# Changing a minibinder against a Halalkalibacterium halodurans sulfotransferase

The target is a sulfotransferase family protein from Halalkalibacterium halodurans.

Target sequence: MPDFAKQGPIVIGGVGGSGTRLIAEIVMDMGFYLGDMLNQSKDLLYFSLLFKRPIWFSKVVNLNEQEIFRGLKILENRLTTQKKLTGNDIKFIEKAAQTYRNGDLLAQKIKRNMLSPNPINRQLYQGWGWKEPNAHLYLPYIHRYFPNVRYIHVIRNGLNMAFSKNQQQLFNWGPLFGVTIPNNSMMIPNASLTYWIKANERAVMYGTKQMKDRFLLIHFDQLCVNPTPQLQKLAEFLAVDDGAFDEWSEKIDPAAATLKYKEADLRKFHPNDLEKVRTLGFKAI

Starting binder sequence: MYTKEEIKEMKKIYNAALHKVMILQEKLQKGEKLTEEETKQLIEGQNIPKEIYDALPPTVINGD

Backbone model:
Amino acid sequence: MPDFAKQGPIVIGGVGGSGTRLIAEIVMDMGFYLGDMLNQSKDLLYFSLLFKRPIWFSKVVNLNEQEIFRGLKILENRLTTQKKLTGNDIKFIEKAAQTYRNGDLLAQKIKRNMLSPNPINRQLYQGWGWKEPNAHLYLPYIHRYFPNVRYIHVIRNGLNMAFSKNQQQLFNWGPLFGVTIPNNSMMIPNASLTYWIKANERAVMYGTKQMKDRFLLIHFDQLCVNPTPQLQKLAEFLAVDDGAFDEWSEKIDPAAATLKYKEADLRKFHPNDLEKVRTLGFKAI
Amino acid sequence: MYTKEEIKEMKKIYNAALHKVMILQEKLQKGEKLTEEETKQLIEGQNIPKEIYDALPPTVINGD
């Protein structure tokens, strides 16, 4: 087995709610180490602790990028070599644990695990990486720090997501993309769709223009109704020769691609937004 | 098009406005009630990040 610590990471991201859990499960079955400290959605909680901090992000993006690179250095260390952390690395983790979720019990549990992680049996894995939906927010920094990263972006029908009860991605990150968060709850689907458009346009533009063959776009809805072509693209992207496609297909629920809106619901959206949904590869009646 | 220095200044204005908006938005997400003044500040403050984001290339704000 090649030394996986010398490989670039496999990173899976997408607008929150895009189905990245499924891709993470398949990638782990392909033999990649995606960390041990996972939630039920297979998010790497190390990444969440260090980076799922919108107020901190607003302080460092564009102004103090070295803080982002310090976080990526710590993350790399914890997922690969696990060499002893410096005092400054420990301070960075402690500060993140105070601000992530206001330092709640989960934040403290993640901190303790990060400071004393389970050893990695690297011989069991052909590579390493992580899944956390919010990786797309940091994509240019991840690419600059890891020039050999392979990034998988999962995209799912934004019109379905616009009517979801869970809009955490919009409330956490909408202002970053210039999306106004409405007071009127009837307008939340509109803001959700605008965020979905802007976030995916940015990730796809950066991925196709800057990362090229290091970027893979997975269409969640197409994967659900016709798994094999998408699974073949994924296996080729990850250099996996002996795919268990039948076993991976069994993880997939075709009903997950069922449209959750009626044609009449589309009348509330601006025609320009509906055209952008189509350009991103989805029907918008 | 904007000069390099104009972009740098726009980024500073954007980050300052964004930071204020995100503090108030986080209070709402936690279920805290905003005062009338805070609500007004949130609504009015969101316009500055939107205007600057729309004026700049999409990749500039995120360190591209």

Every structure and binding effect described here is a computed prediction, not a measurement.

## Lysine 11 to histidine, leucine 18 to glutamine

Both changes lie in the first helix of the starting binder, our initial template. It has no reliable placement on the target, so neither old residue has known partners. The variant comes out behind in the prediction and is dropped. Its placement is equally uncertain, leaving no contacts to explain the result.

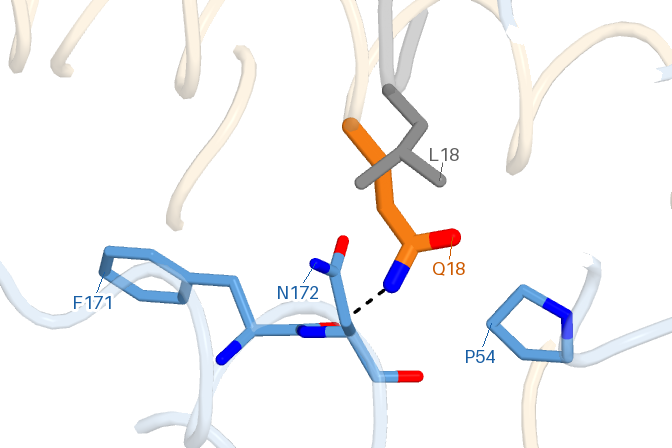
Leucine 18 to glutamine near target Pro54, Phe171 and Asn172, with the old binder overlaid on the new pose (old side chain gray, new orange, target blue). Throughout, dashed lines are the polar contacts of just the one model drawn; a bond that most other predictions lack is treated as absent in the text.

## Asparagine 15 to glycine, methionine 22 to lysine, lysine 30 to asparagine, glutamate 51 to lysine

Binder position 51 is in the second helix and the others are in the first, all without assignable contacts. Predicted affinity is lower, and the template stays. No dependable pose emerges. Glycine often destabilizes helices, but any of these changes could be responsible.

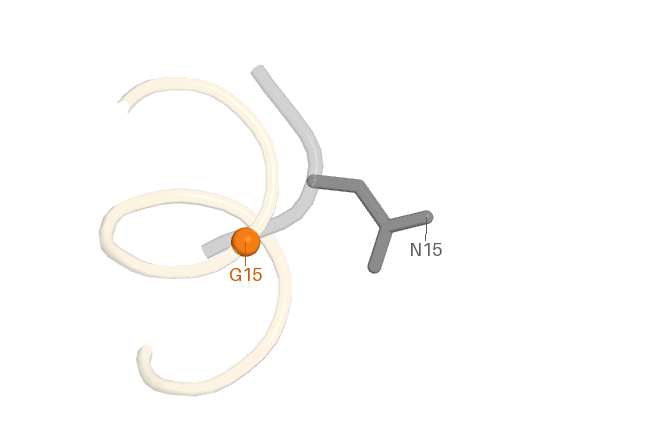
Asparagine 15 to glycine, with the old binder overlaid on the new pose and no target residue close enough to draw.

## Tyrosine 14 to aspartate, lysine 30 to methionine

These changes add an acid and remove a base at unplaced positions in the binder's first helix. The result is a predicted loss, so neither is kept. Docking remains too uncertain to say why.

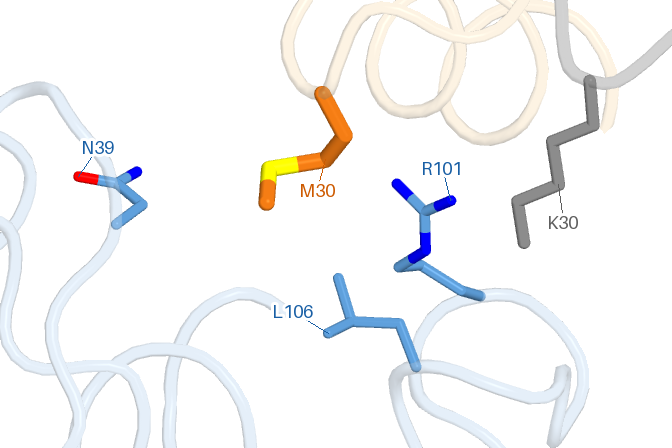
Lysine 30 to methionine near target Asn39, Arg101 and Leu106, with the old binder overlaid on the new pose.

## Isoleucine 23 to tryptophan

Binder Ile23, in the first helix and without known partners, gives way to a much larger aromatic side chain. This variant falls behind in the prediction and is set aside. The added hydrophobic surface does not produce a settled pose.

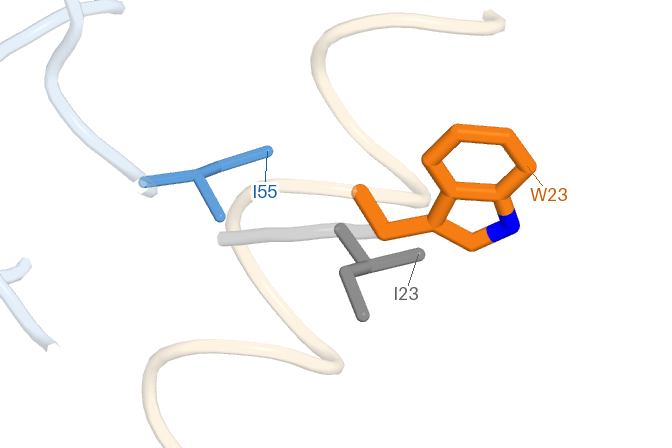
Isoleucine 23 to tryptophan beside target Ile55.

## Glutamine 25 to lysine

A positive charge replaces the neutral amide of binder Gln25, another first-helix residue with undefined contacts. Predicted affinity drops, and the glutamine stays. With neither design reliably docked, the cause is unclear.

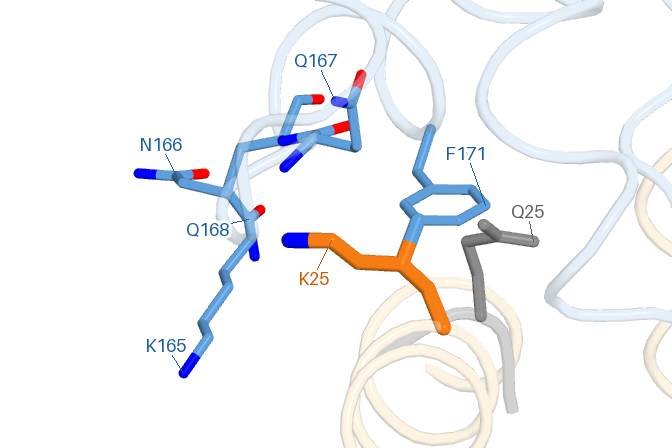
Glutamine 25 to lysine near target Lys165, Gln167 and Phe171, with the old binder overlaid on the new pose.

## Leucine 18 to asparagine

Binder Leu18, whose partners remain undefined, now changes on its own. The outcome is a predicted loss, and leucine is retained. There is still no trustworthy pose, though both polar replacements so far fit a preference for a hydrophobic, helix-friendly residue here.

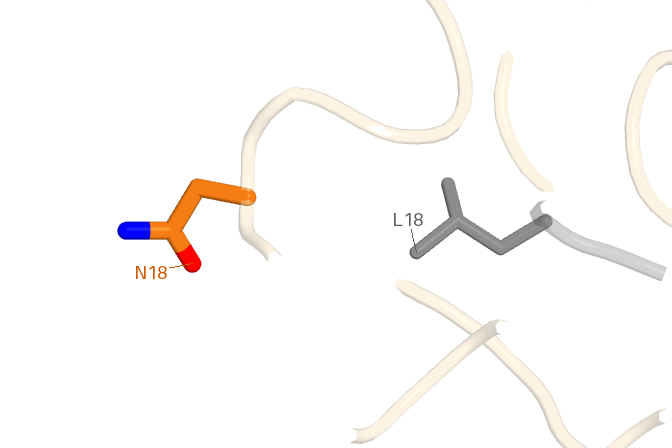
Leucine 18 to asparagine, with the old binder overlaid on the new pose and no target residue within drawing range.

## Lysine 11 to proline, tyrosine 53 to tryptophan

Binder Lys11 sits in the first helix and Tyr53 in the second, neither with established contacts. The pair comes out behind in the prediction and is discarded. The variant remains unplaced. Proline may disrupt the helix, but its effect cannot be separated from tryptophan's.

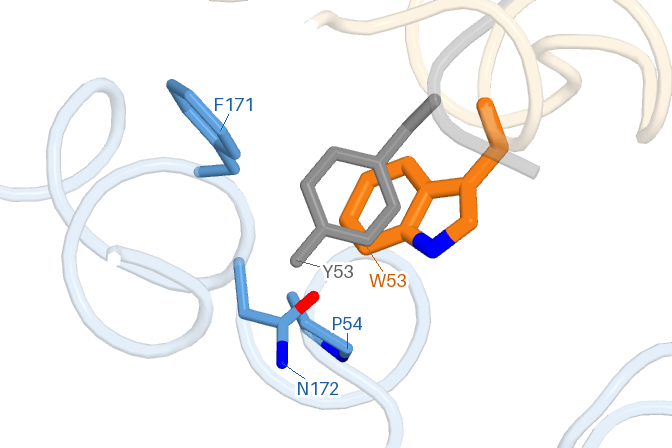
Tyrosine 53 to tryptophan near target Pro54, Phe171 and Asn172, with the old binder overlaid on the new pose.

## Proline 58 to methionine

Binder Pro58 lies in the short third helix, with no partner that can be assigned. The change brings a predicted gain, and this variant becomes the template.

The binder now has a credible pose, with its Met58 against target Arg202. Methionine's flexible, nonpolar side chain probably suits the hydrocarbon stem of arginine. Removing proline may also free the local backbone.

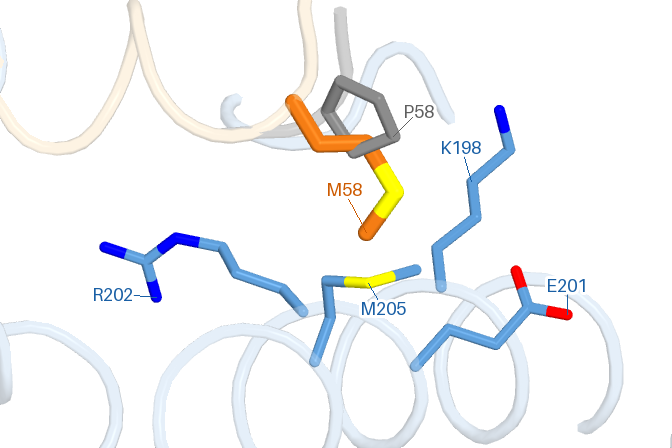
Proline 58 to methionine among target Lys198, Glu201, Arg202 and Met205.

## Asparagine 15 to valine, valine 21 to alanine, lysine 30 to asparagine, proline 49 to alanine

Binder Asn15 hydrogen-bonds to the backbone of target Ser58 and rests against target Leu63, while binder Val21 meets target Pro175. Binder Lys30 only grazes target Asn102, as binder Pro49 does target Pro175 and Gly178. Predicted affinity is higher, and all four changes enter the template.

Binder Val15 lies against target Lys59, Asn62 and Leu63, while the other new residues make no lasting contact. The neighbors shift too: binder Tyr53 picks up target Leu176, binder Tyr14 moves its packing from that leucine to target Asn62, and binder Leu18 and His19 leave target Ser58 and Lys59, respectively. Nonpolar packing by valine or a more regular second helix could help, but no change is isolated.

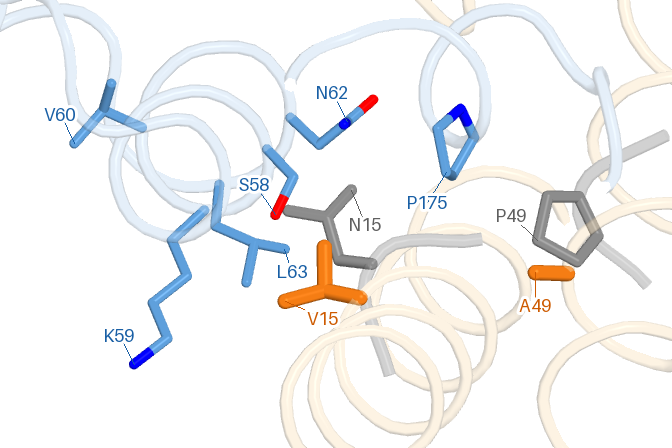
Asparagine 15 to valine and proline 49 to alanine, with target Ser58, Lys59, Asn62, Leu63 and Pro175.

## Tyrosine 53 to lysine

The ring of binder Tyr53 lies against target Leu176, Phe177 and Gly178, where a helix runs into a loop. A large predicted loss follows, and tyrosine stays.

The binder no longer docks reliably. A flexible, charged lysine probably cannot replace a flat ring on this hydrophobic patch. The earlier tryptophan, paired with a proline in an unplaced binder, says little about whether other rings would serve.

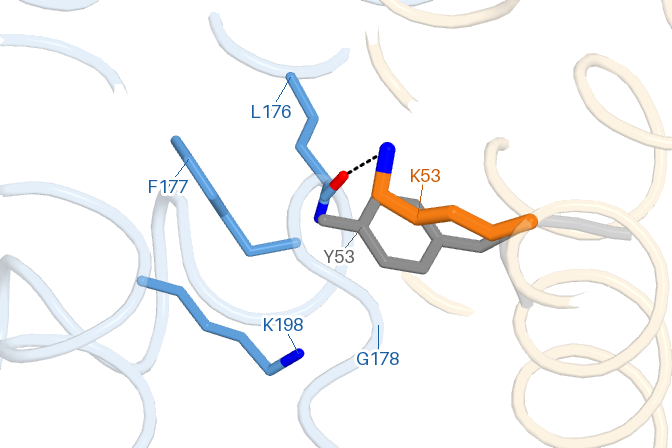
Tyrosine 53 to lysine near target Leu176, Phe177, Gly178 and Lys198.

## Leucine 18 to glutamate, aspartate 64 to asparagine

Binder Leu18 covers target Pro175 and Leu176, and the binder's terminal Asp64 brushes target Pro140 and Tyr206. The variant comes out behind in the prediction and is not kept.

Binder Glu18 touches the same residues as leucine, and binder Asn64 reaches target Arg202. Binder Tyr53 gains a hydrogen bond to the backbone of target Phe177. However, binder Met58 leaves target Arg202, and hydrogen bonds from binder Tyr14 and Gly63 to the target disappear. Charge on a nonpolar patch is a plausible cost, consistent with the other polar replacements of binder Leu18, though the second change may contribute.

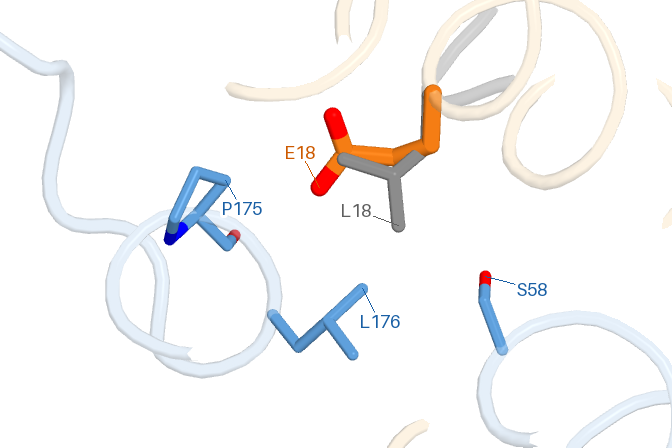
Leucine 18 to glutamate beside target Ser58, Pro175 and Leu176.

## Valine 15 to glutamine, methionine 58 to proline

Binder Val15 contacts target Lys59, Asn62 and Leu63, and binder Met58 leans on target Arg202. Predicted affinity is much lower, so both are retained.

Binder Gln15 keeps target Leu63 and hydrogen-bonds to the backbone of target Val61, but the restored proline holds no steady contact. Binder His19 and Met22 lose target Ile55 as binder Leu18 and His19 shift toward target Ser58. Undoing the methionine, which helped on its own, likely explains part of the loss.

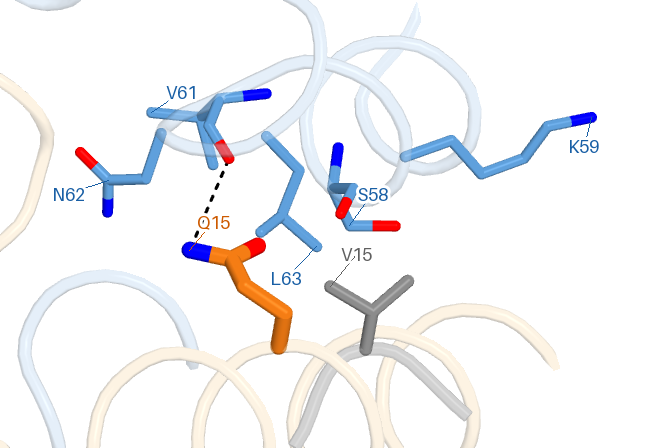
Valine 15 to glutamine among target Ser58, Lys59, Val61, Asn62 and Leu63.

## Methionine 22 to glutamine, glutamate 26 to isoleucine, glutamine 46 to methionine, asparagine 62 to serine

Binder Met22 spans target Pro54, Ile55 and Leu176, and binder Glu26 hydrogen-bonds to target Asn102. Binder Gln46 touches target Thr180, while binder Asn62 meets target Arg202 through packing and a backbone hydrogen bond. This set falls far behind in the prediction and is dropped.

Binder Gln22 loses target Leu176, and binder Ile26 finds no stable partner. Binder Met46 adds target Pro175, while binder Ser62 keeps the arginine and adds a backbone hydrogen bond to target Tyr141. Placing an amide among hydrophobic residues at binder position 22 may outweigh these additions, as may losing the glutamate's hydrogen bond.

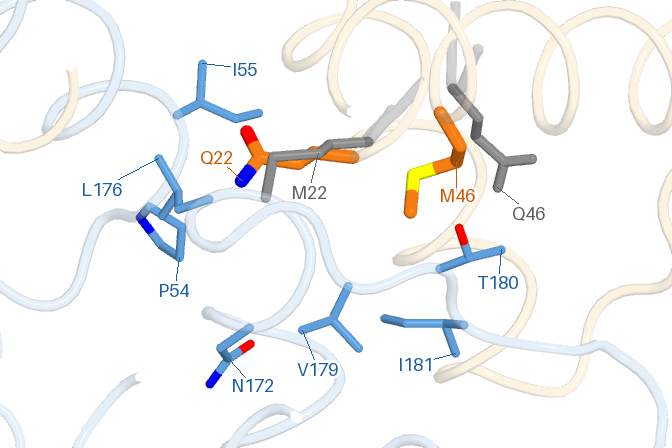
Methionine 22 to glutamine and glutamine 46 to methionine, with target Pro54, Ile55, Leu176, Thr180 and Ile181.

## Glutamine 46 to tyrosine

Binder Gln46, in the second helix, rests on Thr180 in a target loop. Changing it alone gives a predicted loss, and the template stands.

Binder Tyr46 reaches target Pro175 and Ile181 as well as Thr180, so the contacts do not explain the loss. As with methionine here, touching more of the target is no guarantee of a better design.

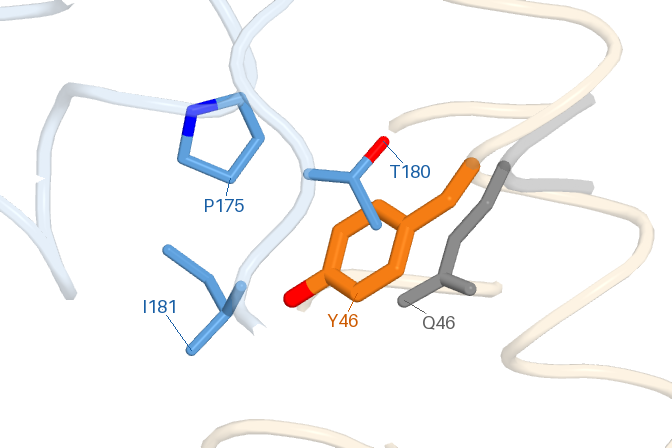
Glutamine 46 to tyrosine beside target Pro175, Thr180 and Ile181.

## Lysine 11 to tyrosine

Binder Lys11 lies against Asn62 in another target loop. Predicted affinity falls sharply, and lysine is kept.

Binder Tyr11 adds target Leu63, but binder Val15 trades that leucine for target Ser58. Binder Val60 gains a backbone hydrogen bond to target Asn62, while binder Tyr14 leaves that residue and binder Met58 leaves target Arg202. The ring seems to displace useful contacts. Variants with histidine or proline here also lost in the prediction, although each carried another change.

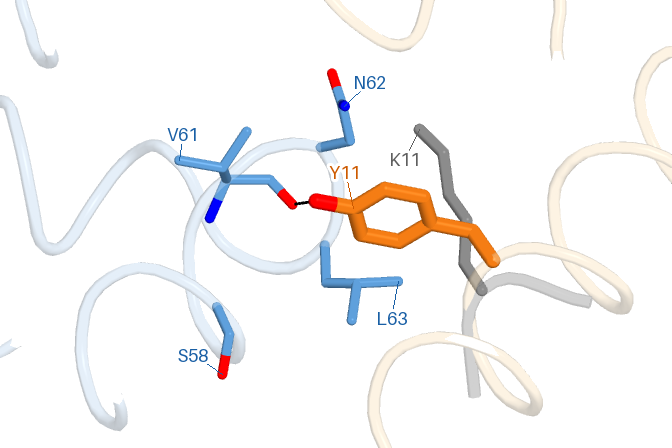
Lysine 11 to tyrosine near target Ser58, Val61, Asn62 and Leu63.

## Valine 15 to glycine, asparagine 62 to glutamate

Binder Val15 sits against target Lys59, Asn62 and Leu63, while binder Asn62 holds target Arg202. The pair produces a large predicted loss and is discarded.

No reliable pose survives. Glycine removes the packing side chain and may loosen the first helix. Glutamate might seem a natural partner for arginine, but any benefit is invisible in this combination.

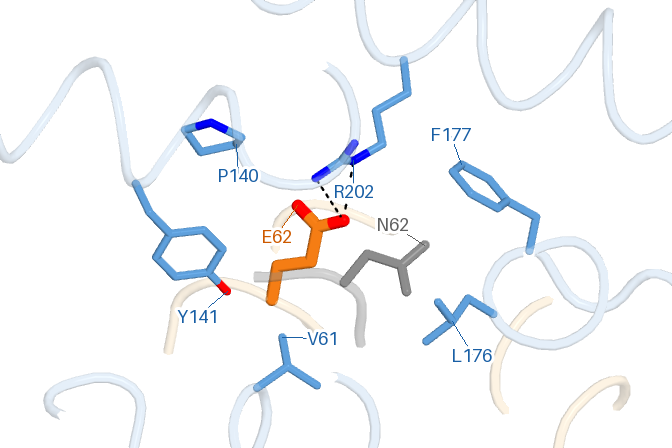
Asparagine 62 to glutamate near target Tyr141, Leu176, Phe177 and Arg202.

## Methionine 22 to phenylalanine, isoleucine 23 to valine

Binder Met22 contacts target Pro54, Ile55 and Leu176, while binder Ile23 only skims Ile55. The variant comes out far ahead in the prediction and becomes the template.

Binder Phe22 gives up target Leu176 but spans target Pro54, Ile55, Ser58, Trp173 and Pro175, and binder Val23 settles against target Ile55. Binder His19 hydrogen-bonds to target Ser58 and meets target Lys59, and binder Ala21 reaches target Pro175. Meanwhile, binder Lys11 and Tyr14 leave target Asn62, and binder Val15 leaves target Lys59.

The ring plausibly fills a hydrophobic hollow, with the smaller valine letting the helix sit closer. This fits the predicted losses with lysine or glutamine at binder position 22 and tryptophan at 23, although neither new residue is tested alone.

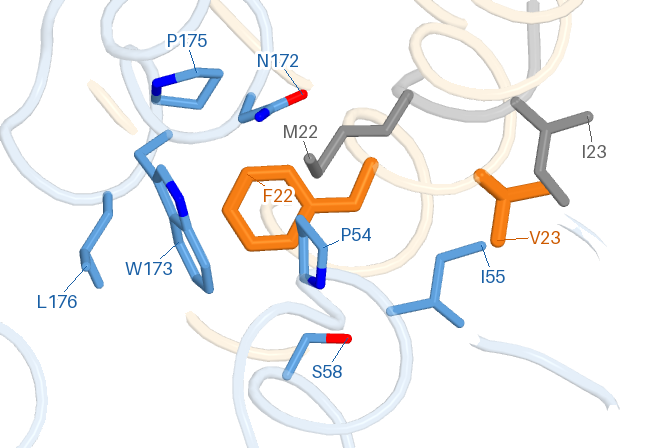
Methionine 22 to phenylalanine and isoleucine 23 to valine, with target Pro54, Ile55, Ser58, Trp173 and Pro175.

## What this target wants from a binder

This last template is the best design overall, with a confidently modelled interface and much higher predicted affinity than the start. It carries Val15, Ala21, Phe22, Val23, Asn30, Ala49 and Met58.

Final binder sequence: MYTKEEIKEMKKIYVAALHKAFVLQEKLQNGEKLTEEETKQLIEGQNIAKEIYDALPMTVINGD

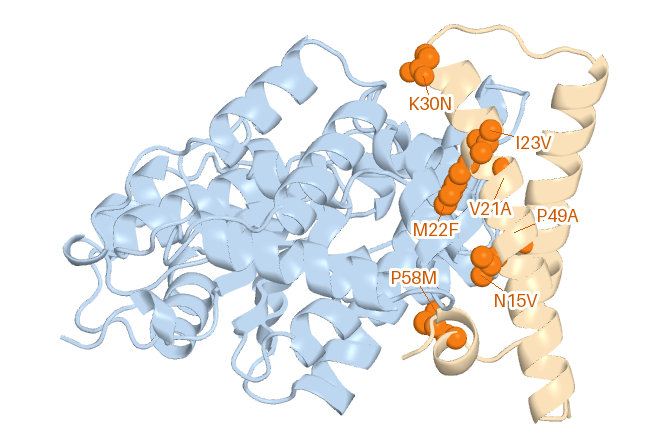
The final complex, with the target pale blue, the binder pale orange and side chains that differ from the start as orange spheres.

The predictions favor a nonpolar face on the binder's first helix: an aromatic ring at 22 between target Ile55 and Trp173, leucine at 18 over target Pro175 and Leu176, and compact valines at 15 and 23. They also favor tyrosine at binder position 53 against target Leu176 and Phe177, and methionine at 58 along target Glu201, Arg202 and Met205. These last two choices have the clearest support, since each is tested by a single change.

Polar contacts surround this core in the model. Binder Tyr14 and Gln46 hydrogen-bond to the backbones of target Leu176 and Ile181, and binder His19 and Gln29 to target Ser58 and Asn172. Binder Asp54 and Asp64 form salt bridges with target Lys198 and Arg202, respectively, although binder Lys50 sits close to the like charge of target Lys198.

The predictions disfavor lysine at binder position 53, proline at 58 and tyrosine at 11 or 46. Less directly, they argue against polar side chains at 18 and 22, glycine at 15 and bulk at 23. Overall, they favor side chains that match the target's hydrophobic patches without dislodging neighboring contacts.